# Minibinder design against a Pseudoalteromonas chalcone isomerase domain-containing protein

The target was a chalcone isomerase domain-containing protein from Pseudoalteromonas, possibly a single domain of it.

Target sequence: MYKRQGNYSAGTHPIKFKLTYLRDFEAKEIVKATNEQWEHLGKKGLADKYDSKLLSIWPDIKKGDSLTLITNEQGMSTFYHNDEKIGEINEPQFSSDFLAIWLDKKTSEPKLRKQLLGN

Starting minibinder sequence: RERLGPFFVRDDDGDTVAAAIATLELDGVRRSMVAAFRKKNGPPRYVVARLDENGNPRVFDVTEAEYEAV

Predicted complex (target, then binder):
Amino acid sequence: MYKRQGNYSAGTHPIKFKLTYLRDFEAKEIVKATNEQWEHLGKKGLADKYDSKLLSIWPDIKKGDSLTLITNEQGMSTFYHNDEKIGEINEPQFSSDFLAIWLDKKTSEPKLRKQLLGN
Amino acid sequence: RERLGPFFVRDDDGDTVAAAIATLELDGVRRSMVAAFRKKNGPPRYVVARLDENGNPRVFDVTEAEYEAV
Repeated sequence: MYKRQGNYSAGTHPIKFKLTYLRDFEAKEIVKATNEQWEHLGKKGLADKYDSKLLSIWPDIKKGDSLTLITNEQGMSTFYHNDEKIGEINEPQFSSDFLAIWLDKKTSEPKLRKQLLGN
Repeated sequence: RERLGPFFVRDDDGDTVAAAIATLELDGVRRSMVAAFRKKNGPPRYVVARLDENGNPRVFDVTEAEYEAV
């Protein structure tokens, strides 16, 4: 039996991570949800560090739209809205902290994390 | 009210519903999540959200057994 890819850790790159939305969201709602999940993970000070940048990059979302993060081998982040590049965050700690919301063992949804990682 | 994760929000009736469907591509392997949730307002309903073969989100009413099998 082949083992699943299961050993994700912070700093694993490259990664493509896509969120396909099921309703409309304002960008500020997505930033608020992101900060709430960082608080859940015990990650402090990230709102002060990233909120202005995220609000500058992220558009308001319509139902059916996607927001995609692609990281390069150095962990630098490029965001896409649908298929259009909308910005970069060239701090490898950002992609690790952002992806932790879904992929850290302490995620608020551990069953869905296991599905994404194949565990 | 219970705090929801990044995959779920509450709708106007206070039920938990999927907000987004995540897809992860890592080491050449692509996986999309299947979100299963139970709607509690009104008669009980079991719901699954996933992407179809074209990458479009689909939401289905399912049986309780199908919900539990996710």

All structures here were predicted, and every binding outcome was computed from them rather than measured.

## Variant 1

Gly14Asp + Ala20Val + Arg31Tyr was predicted to impair binding severely relative to the starting design. Binder Arg31 had rested against target Leu116, Leu117 and Gly118. Tyrosine gave up Leu117 and hydrogen-bonded to the backbone of target Arg4, Gln5 and Gly6. Binder Val20 kept alanine's contacts with target Leu19 and Tyr21, and position 14 stayed off the interface. The contacts did not explain so large a decline.

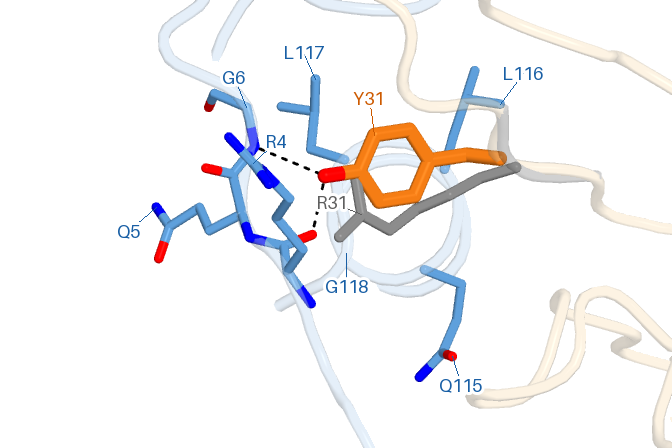
Arg31Tyr near target Arg4, Gln5 and Leu116, with the old side chain gray, the new one orange and target residues blue. These views use one predicted model apiece and draw its polar contacts as dashes; the text goes by what most predictions agree on, which may be fewer bonds.

## Variant 2

Arg3Asn + Phe7Ala + Ile21Asn underperformed the starting design in silico. Binder Phe7 had lain against target Trp102, Glu109 and Leu112, whereas alanine reached only Trp102. Binder Asn21 kept the backbone pairing with target Thr20 but lost isoleucine's contact with Leu22, and Asn3 hydrogen-bonded to target Gln37 instead of the Glu36 backbone. Reduced nonpolar burial may have contributed.

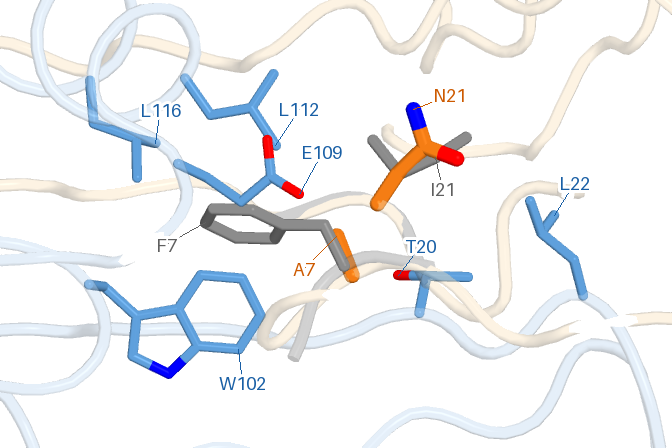
Ile21Asn and Phe7Ala with target Thr20, Leu22, Trp102 and Leu112.

## Variant 3

Arg10Met + Ala22Arg + Met33His was expected to be a much weaker binder. No reliable complex emerged, so only the old contacts offered clues. Binder Ala22 had faced target Phe17 and Leu116, and Met33 had touched target Leu112 and Leu116, while Arg10 had no consistent partner. A long, charged arginine and a polar histidine probably suited that hydrophobic surface poorly.

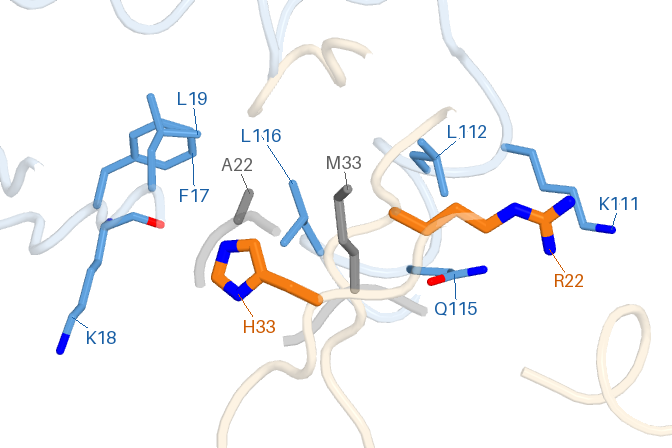
Ala22Arg and Met33His laid onto the earlier design's pose, near target Phe17, Leu112 and Leu116.

## Variant 4

Phe7Leu + Ala19Leu + Met33Lys was expected to reduce affinity sharply. Binder Lys33 left target Leu112 and Leu116 for Gln115, and the neighboring Val34 lost its backbone hydrogen bond to that glutamine. Binder Leu7 retained target Trp102 and Leu112 but not Glu109, while Leu19 reproduced alanine's contacts. Placing a charge beside the target's leucines was a plausible cause, though it was not tested alone.

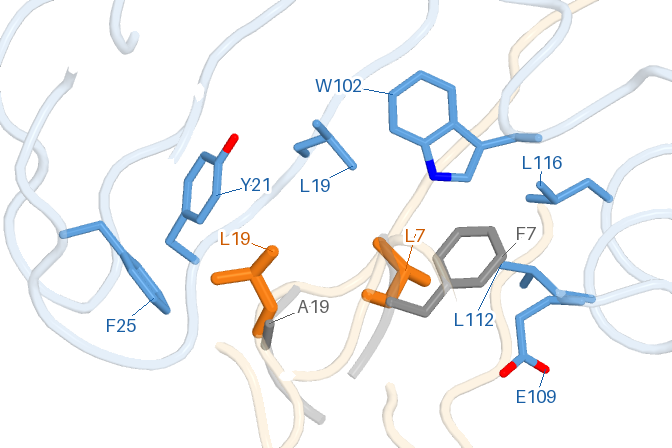
Ala19Leu and Phe7Leu with target Phe25, Trp102 and Leu112.

## Variant 5

Phe7Trp + Met33Ala + Pro57Ala fell far below the starting design in silico. Binder Trp7 found no stable contact, perhaps because its ring was too large for the site. Ala57 lost proline's contacts with target Thr20 and Leu22. Binder Ala33 still touched target Leu112 and Leu116 and added Gln115, although a methyl group offers less surface to bury than methionine.

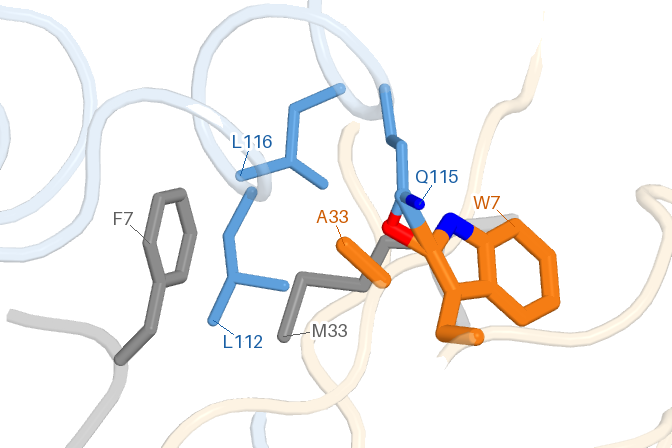
Phe7Trp and Met33Ala, with the old binder laid onto the new pose, and target Leu112, Gln115 and Leu116.

## Variant 6

Leu26Ala + Val29Tyr was predicted to leave binding about unchanged. Binder Ala26 only grazed target Thr12 and Ile15, which leucine had contacted firmly. Tyr29, at a previously unengaged position, lay against target Gly6, Asn7, Tyr8 and Leu117 and hydrogen-bonded to the backbone from Leu116 to Gly118. Gains and losses may have canceled, and the starting design remained the current lead.

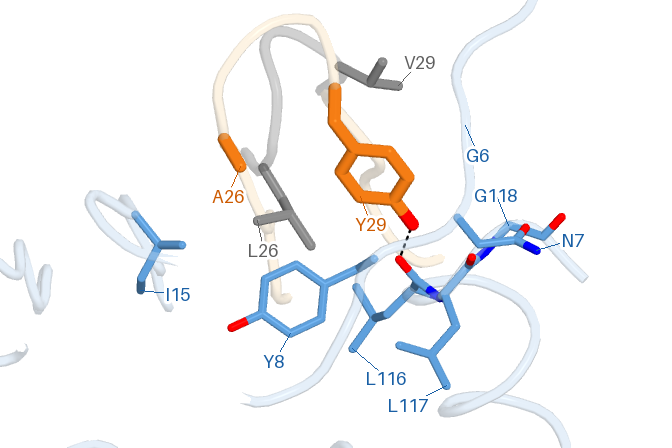
Val29Tyr and Leu26Ala with target Tyr8, Ile15 and Leu117.

## Variant 7

Arg3His + Ile21Gln + Val34Thr was predicted to impair binding greatly. Binder His3 lost arginine's hold on target Glu36. Gln21 kept its backbone pairing with target Thr20 but no longer touched Leu22, and binder Leu51 came away from Thr20. Binder Thr34 preserved the backbone bond to target Gln115. As in variant 2, a polar residue at position 21 may have weakened the nonpolar packing around the paired strands.

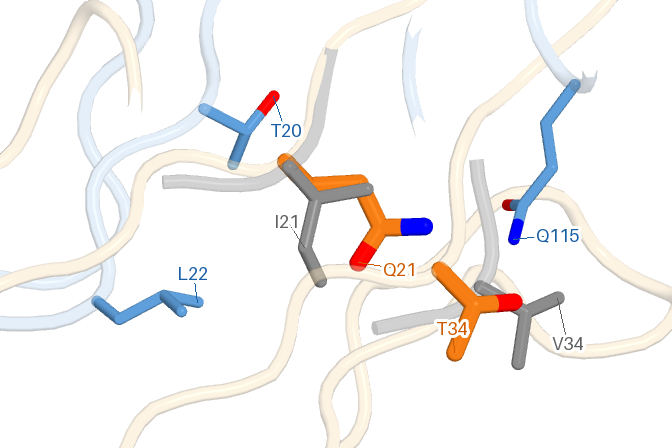
Ile21Gln and Val34Thr with target Thr20, Leu22 and Gln115.

## Variant 8

Phe7Asn + Thr16Val + Leu26Val was predicted to improve binding, and it became the current lead. Binder Asn7 exchanged phenylalanine's broad contact for a hydrogen bond to target Trp102, whose indole NH can donate to a side-chain oxygen. Binder Val26 kept target Ile15 and traded Thr12 for Gly6 and Tyr8, while Val16 made no lasting contact. Binder Pro6 also reached target Glu109. Both the hydrogen bond and valine's preference for strands could have helped, but neither was isolated.

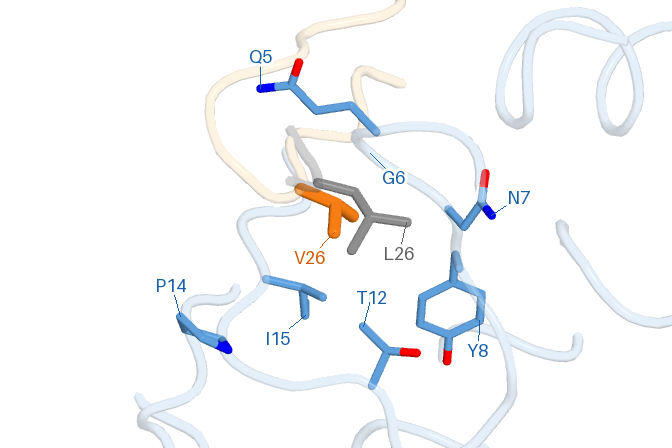
Leu26Val among target Gly6, Tyr8, Thr12 and Ile15.

## Variant 9

Thr23Ser + Val34Ile outperformed the current lead in silico and took its place. Both binder positions kept their backbone hydrogen bonds, 23 with target Lys18 and 34 with target Gln115. Elsewhere, binder Leu24 gained target Ile15 and binder Val59 gained target Leu22. These conservative replacements may have adjusted how the sheet sat, since their own contacts did not account for the gain.

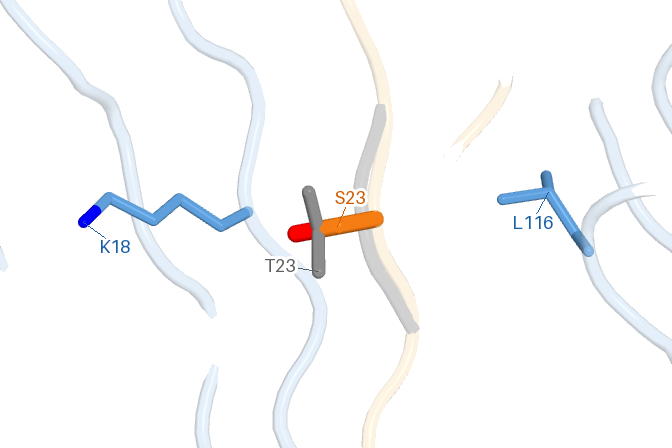
Thr23Ser with target Lys18 and Leu116.

## Variant 10

Gly5Tyr + Ala19Phe + Ala22Leu was expected to be a far weaker binder than the current lead. Each larger side chain added contacts: Tyr5 with target Gln37, Phe19 with target Tyr21, and leucine at 22 with target Leu19 and Trp102. However, binder Asn7 lost its hydrogen bond to Trp102, Leu4 lost its backbone bond to Gln37, and Phe8 left target Leu112. The added bulk probably displaced the binder's N-terminal loop.

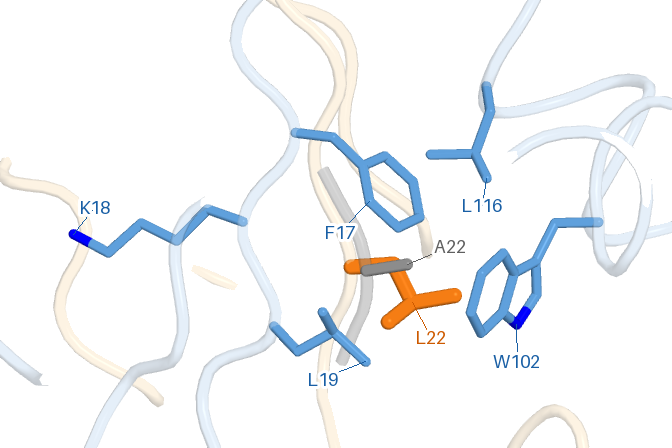
Ala22Leu among target Phe17, Leu19, Trp102 and Leu116.

## Variant 11

Glu25Asp + Val26His + Ser32Tyr was expected to reduce affinity. Binder His26 kept target Ile15 but exchanged Gly6 and Tyr8 for Thr12 and a hydrogen bond to the target's Asn7 backbone. Binder Asp25 stayed paired with target Lys16, and Tyr32, like serine, only brushed the target. The contacts gained in variant 9 disappeared. Aspartate's low strand propensity or histidine's polarity may have unsettled this end of the sheet.

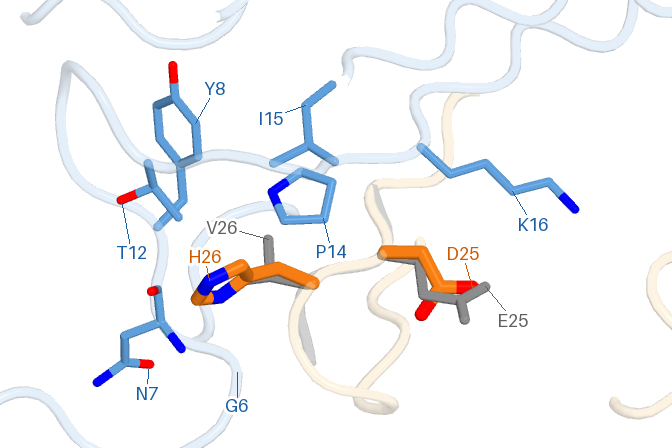
Val26His and Glu25Asp with target Asn7, Thr12, Ile15 and Lys16.

## Variant 12

With Ala22Asp + Ser23Phe, binding was predicted to be heavily impaired. Binder Asp22 touched target Leu19 instead of Phe17 and Leu116. Phe23 kept its backbone pairing and lay against target Lys16 and Lys18, but binder Leu24 and Val26 both lost target Ile15. Burying a carboxylate among hydrophobic residues is costly, which made aspartate the likelier cause.

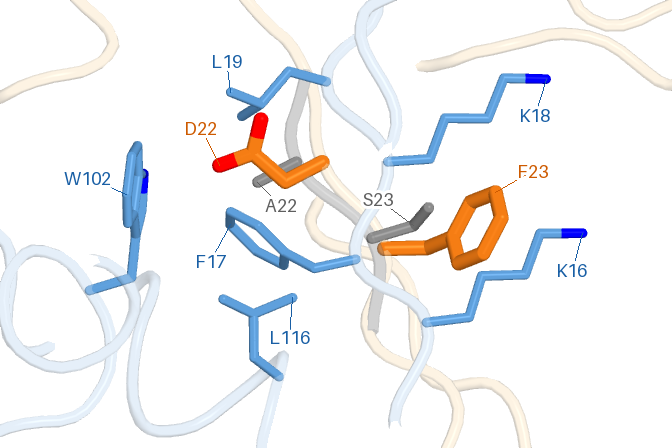
Ala22Asp and Ser23Phe with target Lys16, Phe17, Lys18 and Leu19.

## Variant 13

Asn7Asp + Ala35Val + Asn41Ser roughly matched the current lead in silico and was not kept. Binder Asp7 preserved the hydrogen bond to target Trp102, consistent with a short side chain bearing an oxygen acceptor being sufficient there. Binder Val35 came only into marginal contact with target Leu112, and position 41 remained away from the interface.

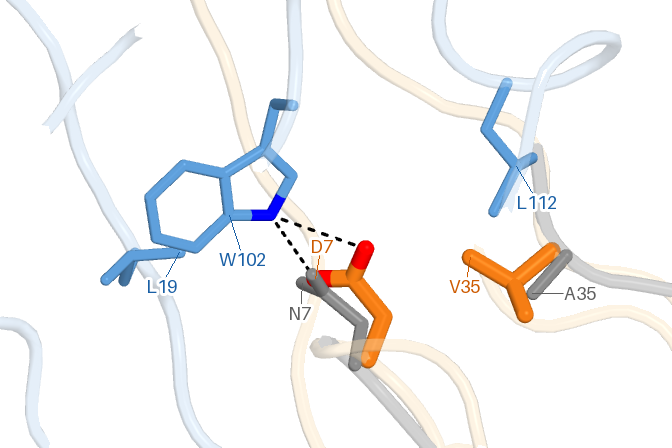
Asn7Asp and Ala35Val with target Leu19, Trp102 and Leu112.

## Variant 14

Asn7Lys + Phe8Ser + Glu25Arg was expected to lower affinity substantially. Binder Lys7 touched target Trp102 but, lacking a side-chain acceptor, lost the hydrogen bond. Ser8 gave up phenylalanine's contacts with target Glu109 and Leu112. Arg25 kept its backbone pairing but placed a positive charge near target Lys16. Any of these could have contributed.

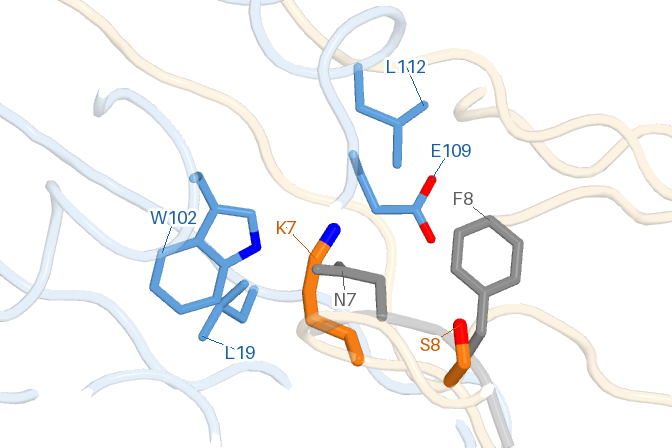
Asn7Lys and Phe8Ser with target Trp102, Glu109 and Leu112.

## Variant 15

Ile21Val + Asn56Glu left predicted affinity essentially unchanged, and the current lead stood. Binder Val21 kept the backbone pairing with target Thr20 but lost Leu22, while position 56 had no regular target partner. The Leu22 contact therefore seemed dispensable. Unlike the asparagine and glutamine tried earlier, valine is nonpolar and beta-branched, which may have mattered more.

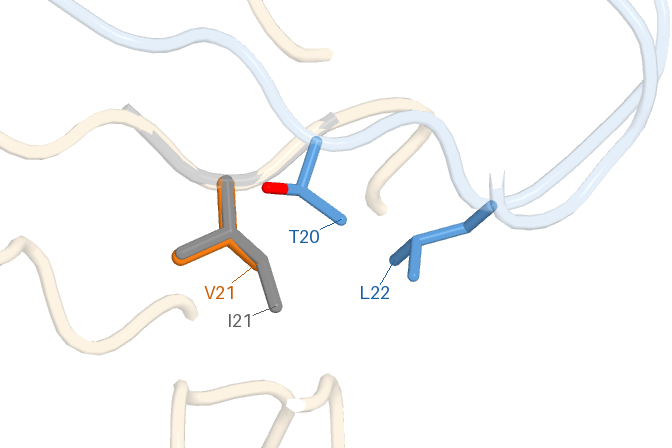
Ile21Val beside target Thr20 and Leu22.

## Variant 16

Ile21Val + Ala35Val + Gly55Asp was expected to enhance affinity and became the current lead. Binder Asp55 formed a salt bridge with target Lys18, where glycine had made no steady contact. Val21 stayed paired with target Thr20, and Val35 skimmed target Leu112. Binder Asn7 gained Leu112 as Phe8 lost it, and Met33 regained target Leu116 as Ala22 lost it. Both valines had appeared in neutral variants, which pointed to the salt bridge, although Gly55Asp was never tested alone.

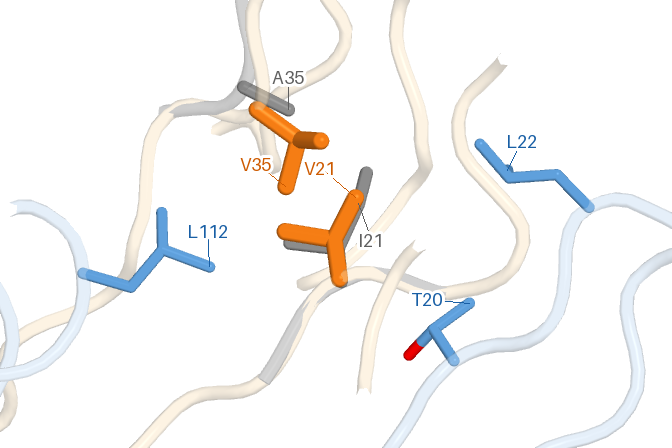
Ile21Val and Ala35Val with target Thr20, Leu22 and Leu112.

## Variant 17

Ala22Arg + Ile34Phe underperformed the current lead by a wide margin in silico, and its pose could not be modelled with confidence. Binder Ala22 had sat against target Phe17, and Ile34 had supplied a backbone bond to target Gln115. Arginine at 22 had also accompanied an unreliable complex in variant 3, suggesting too little room for it, though Phe34 could have shared responsibility.

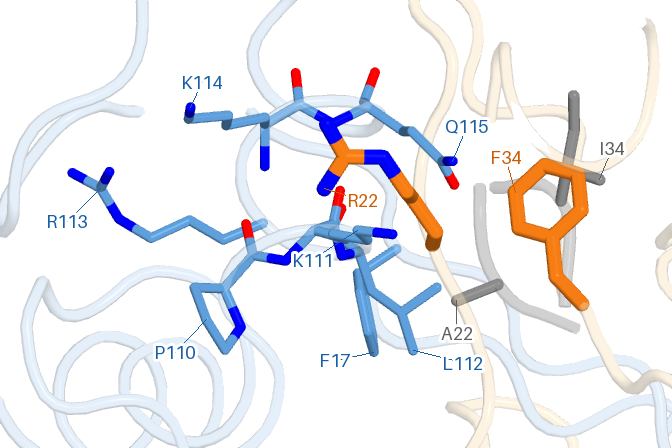
Ala22Arg and Ile34Phe laid onto the earlier design's pose, near target Phe17, Leu112 and Gln115.

## Variant 18

Arg3Leu + Val9Ala was predicted to bind about as well as the current lead and was not adopted. Binder Leu3 replaced arginine's hydrogen bond to the target Glu36 backbone with packing against Glu36, Gln37 and His40. Binder Ala9 still reached target Phe25. Neither original side chain appeared essential.

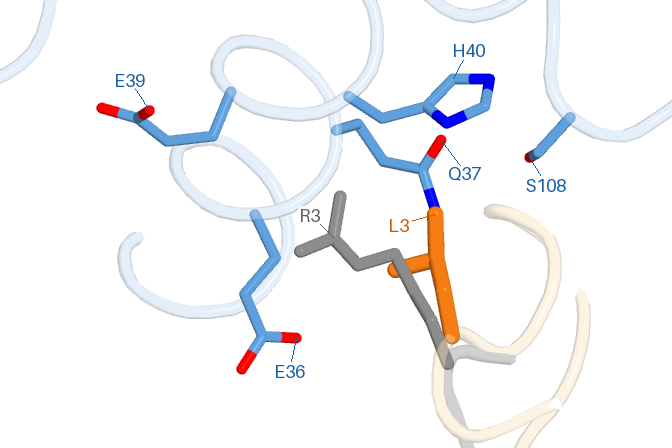
Arg3Leu beside target Glu36, Gln37 and His40.

## The resulting design

The best design was variant 16, which carried Phe7Asn + Thr16Val + Ile21Val + Thr23Ser + Leu26Val + Val34Ile + Ala35Val + Gly55Asp. It was expected to be a much stronger binder than the starting design, and its interface was modelled with confidence.

Final sequence: RERLGPNFVRDDDGDVVAAAVASLEVDGVRRSMIVAFRKKNGPPRYVVARLDENDNPRVFDVTEAEYEAV

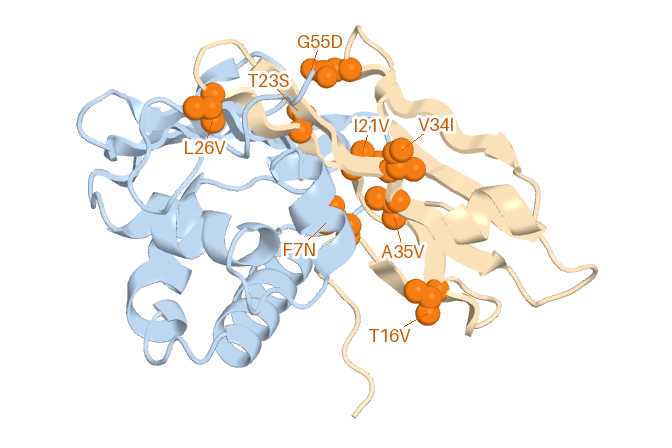
The whole final complex, with the target pale blue, the binder pale orange and side chains that differ from the start as orange spheres.

## What the predictions favored for this target

The modelled interface rested on strand pairing, with the backbone of binder residues 19, 21, 23 and 25 bonded to target Leu22, Thr20, Lys18 and Lys16. Along this strand, the predictions favored alanine at 22 facing target Phe17, leucine at 24 against the same ring, valine or isoleucine at 21, and a compact nonpolar residue at 26 beside target Ile15.

Around the strand, they favored asparagine or aspartate at binder position 7 to hydrogen-bond with target Trp102, methionine at 33 against target Leu112 and Leu116, and aspartate at 55 opposite target Lys18. The best design also kept Phe8 against target Glu109, Arg31 against target Leu116 to Gly118, Pro57 against target Thr20 and Leu22, and the backbone bond from 34 to target Gln115.

Larger or charged residues at binder position 22 appeared only in strongly disfavored variants, as did every replacement of Met33. Polar residues at 21, tryptophan or lysine at 7, and a positive charge at 25 near target Lys16 also looked best avoided. Because replacements always came in groups, these preferences remain inferences, but added bulk and extra contacts were no reliable route to better predicted binding.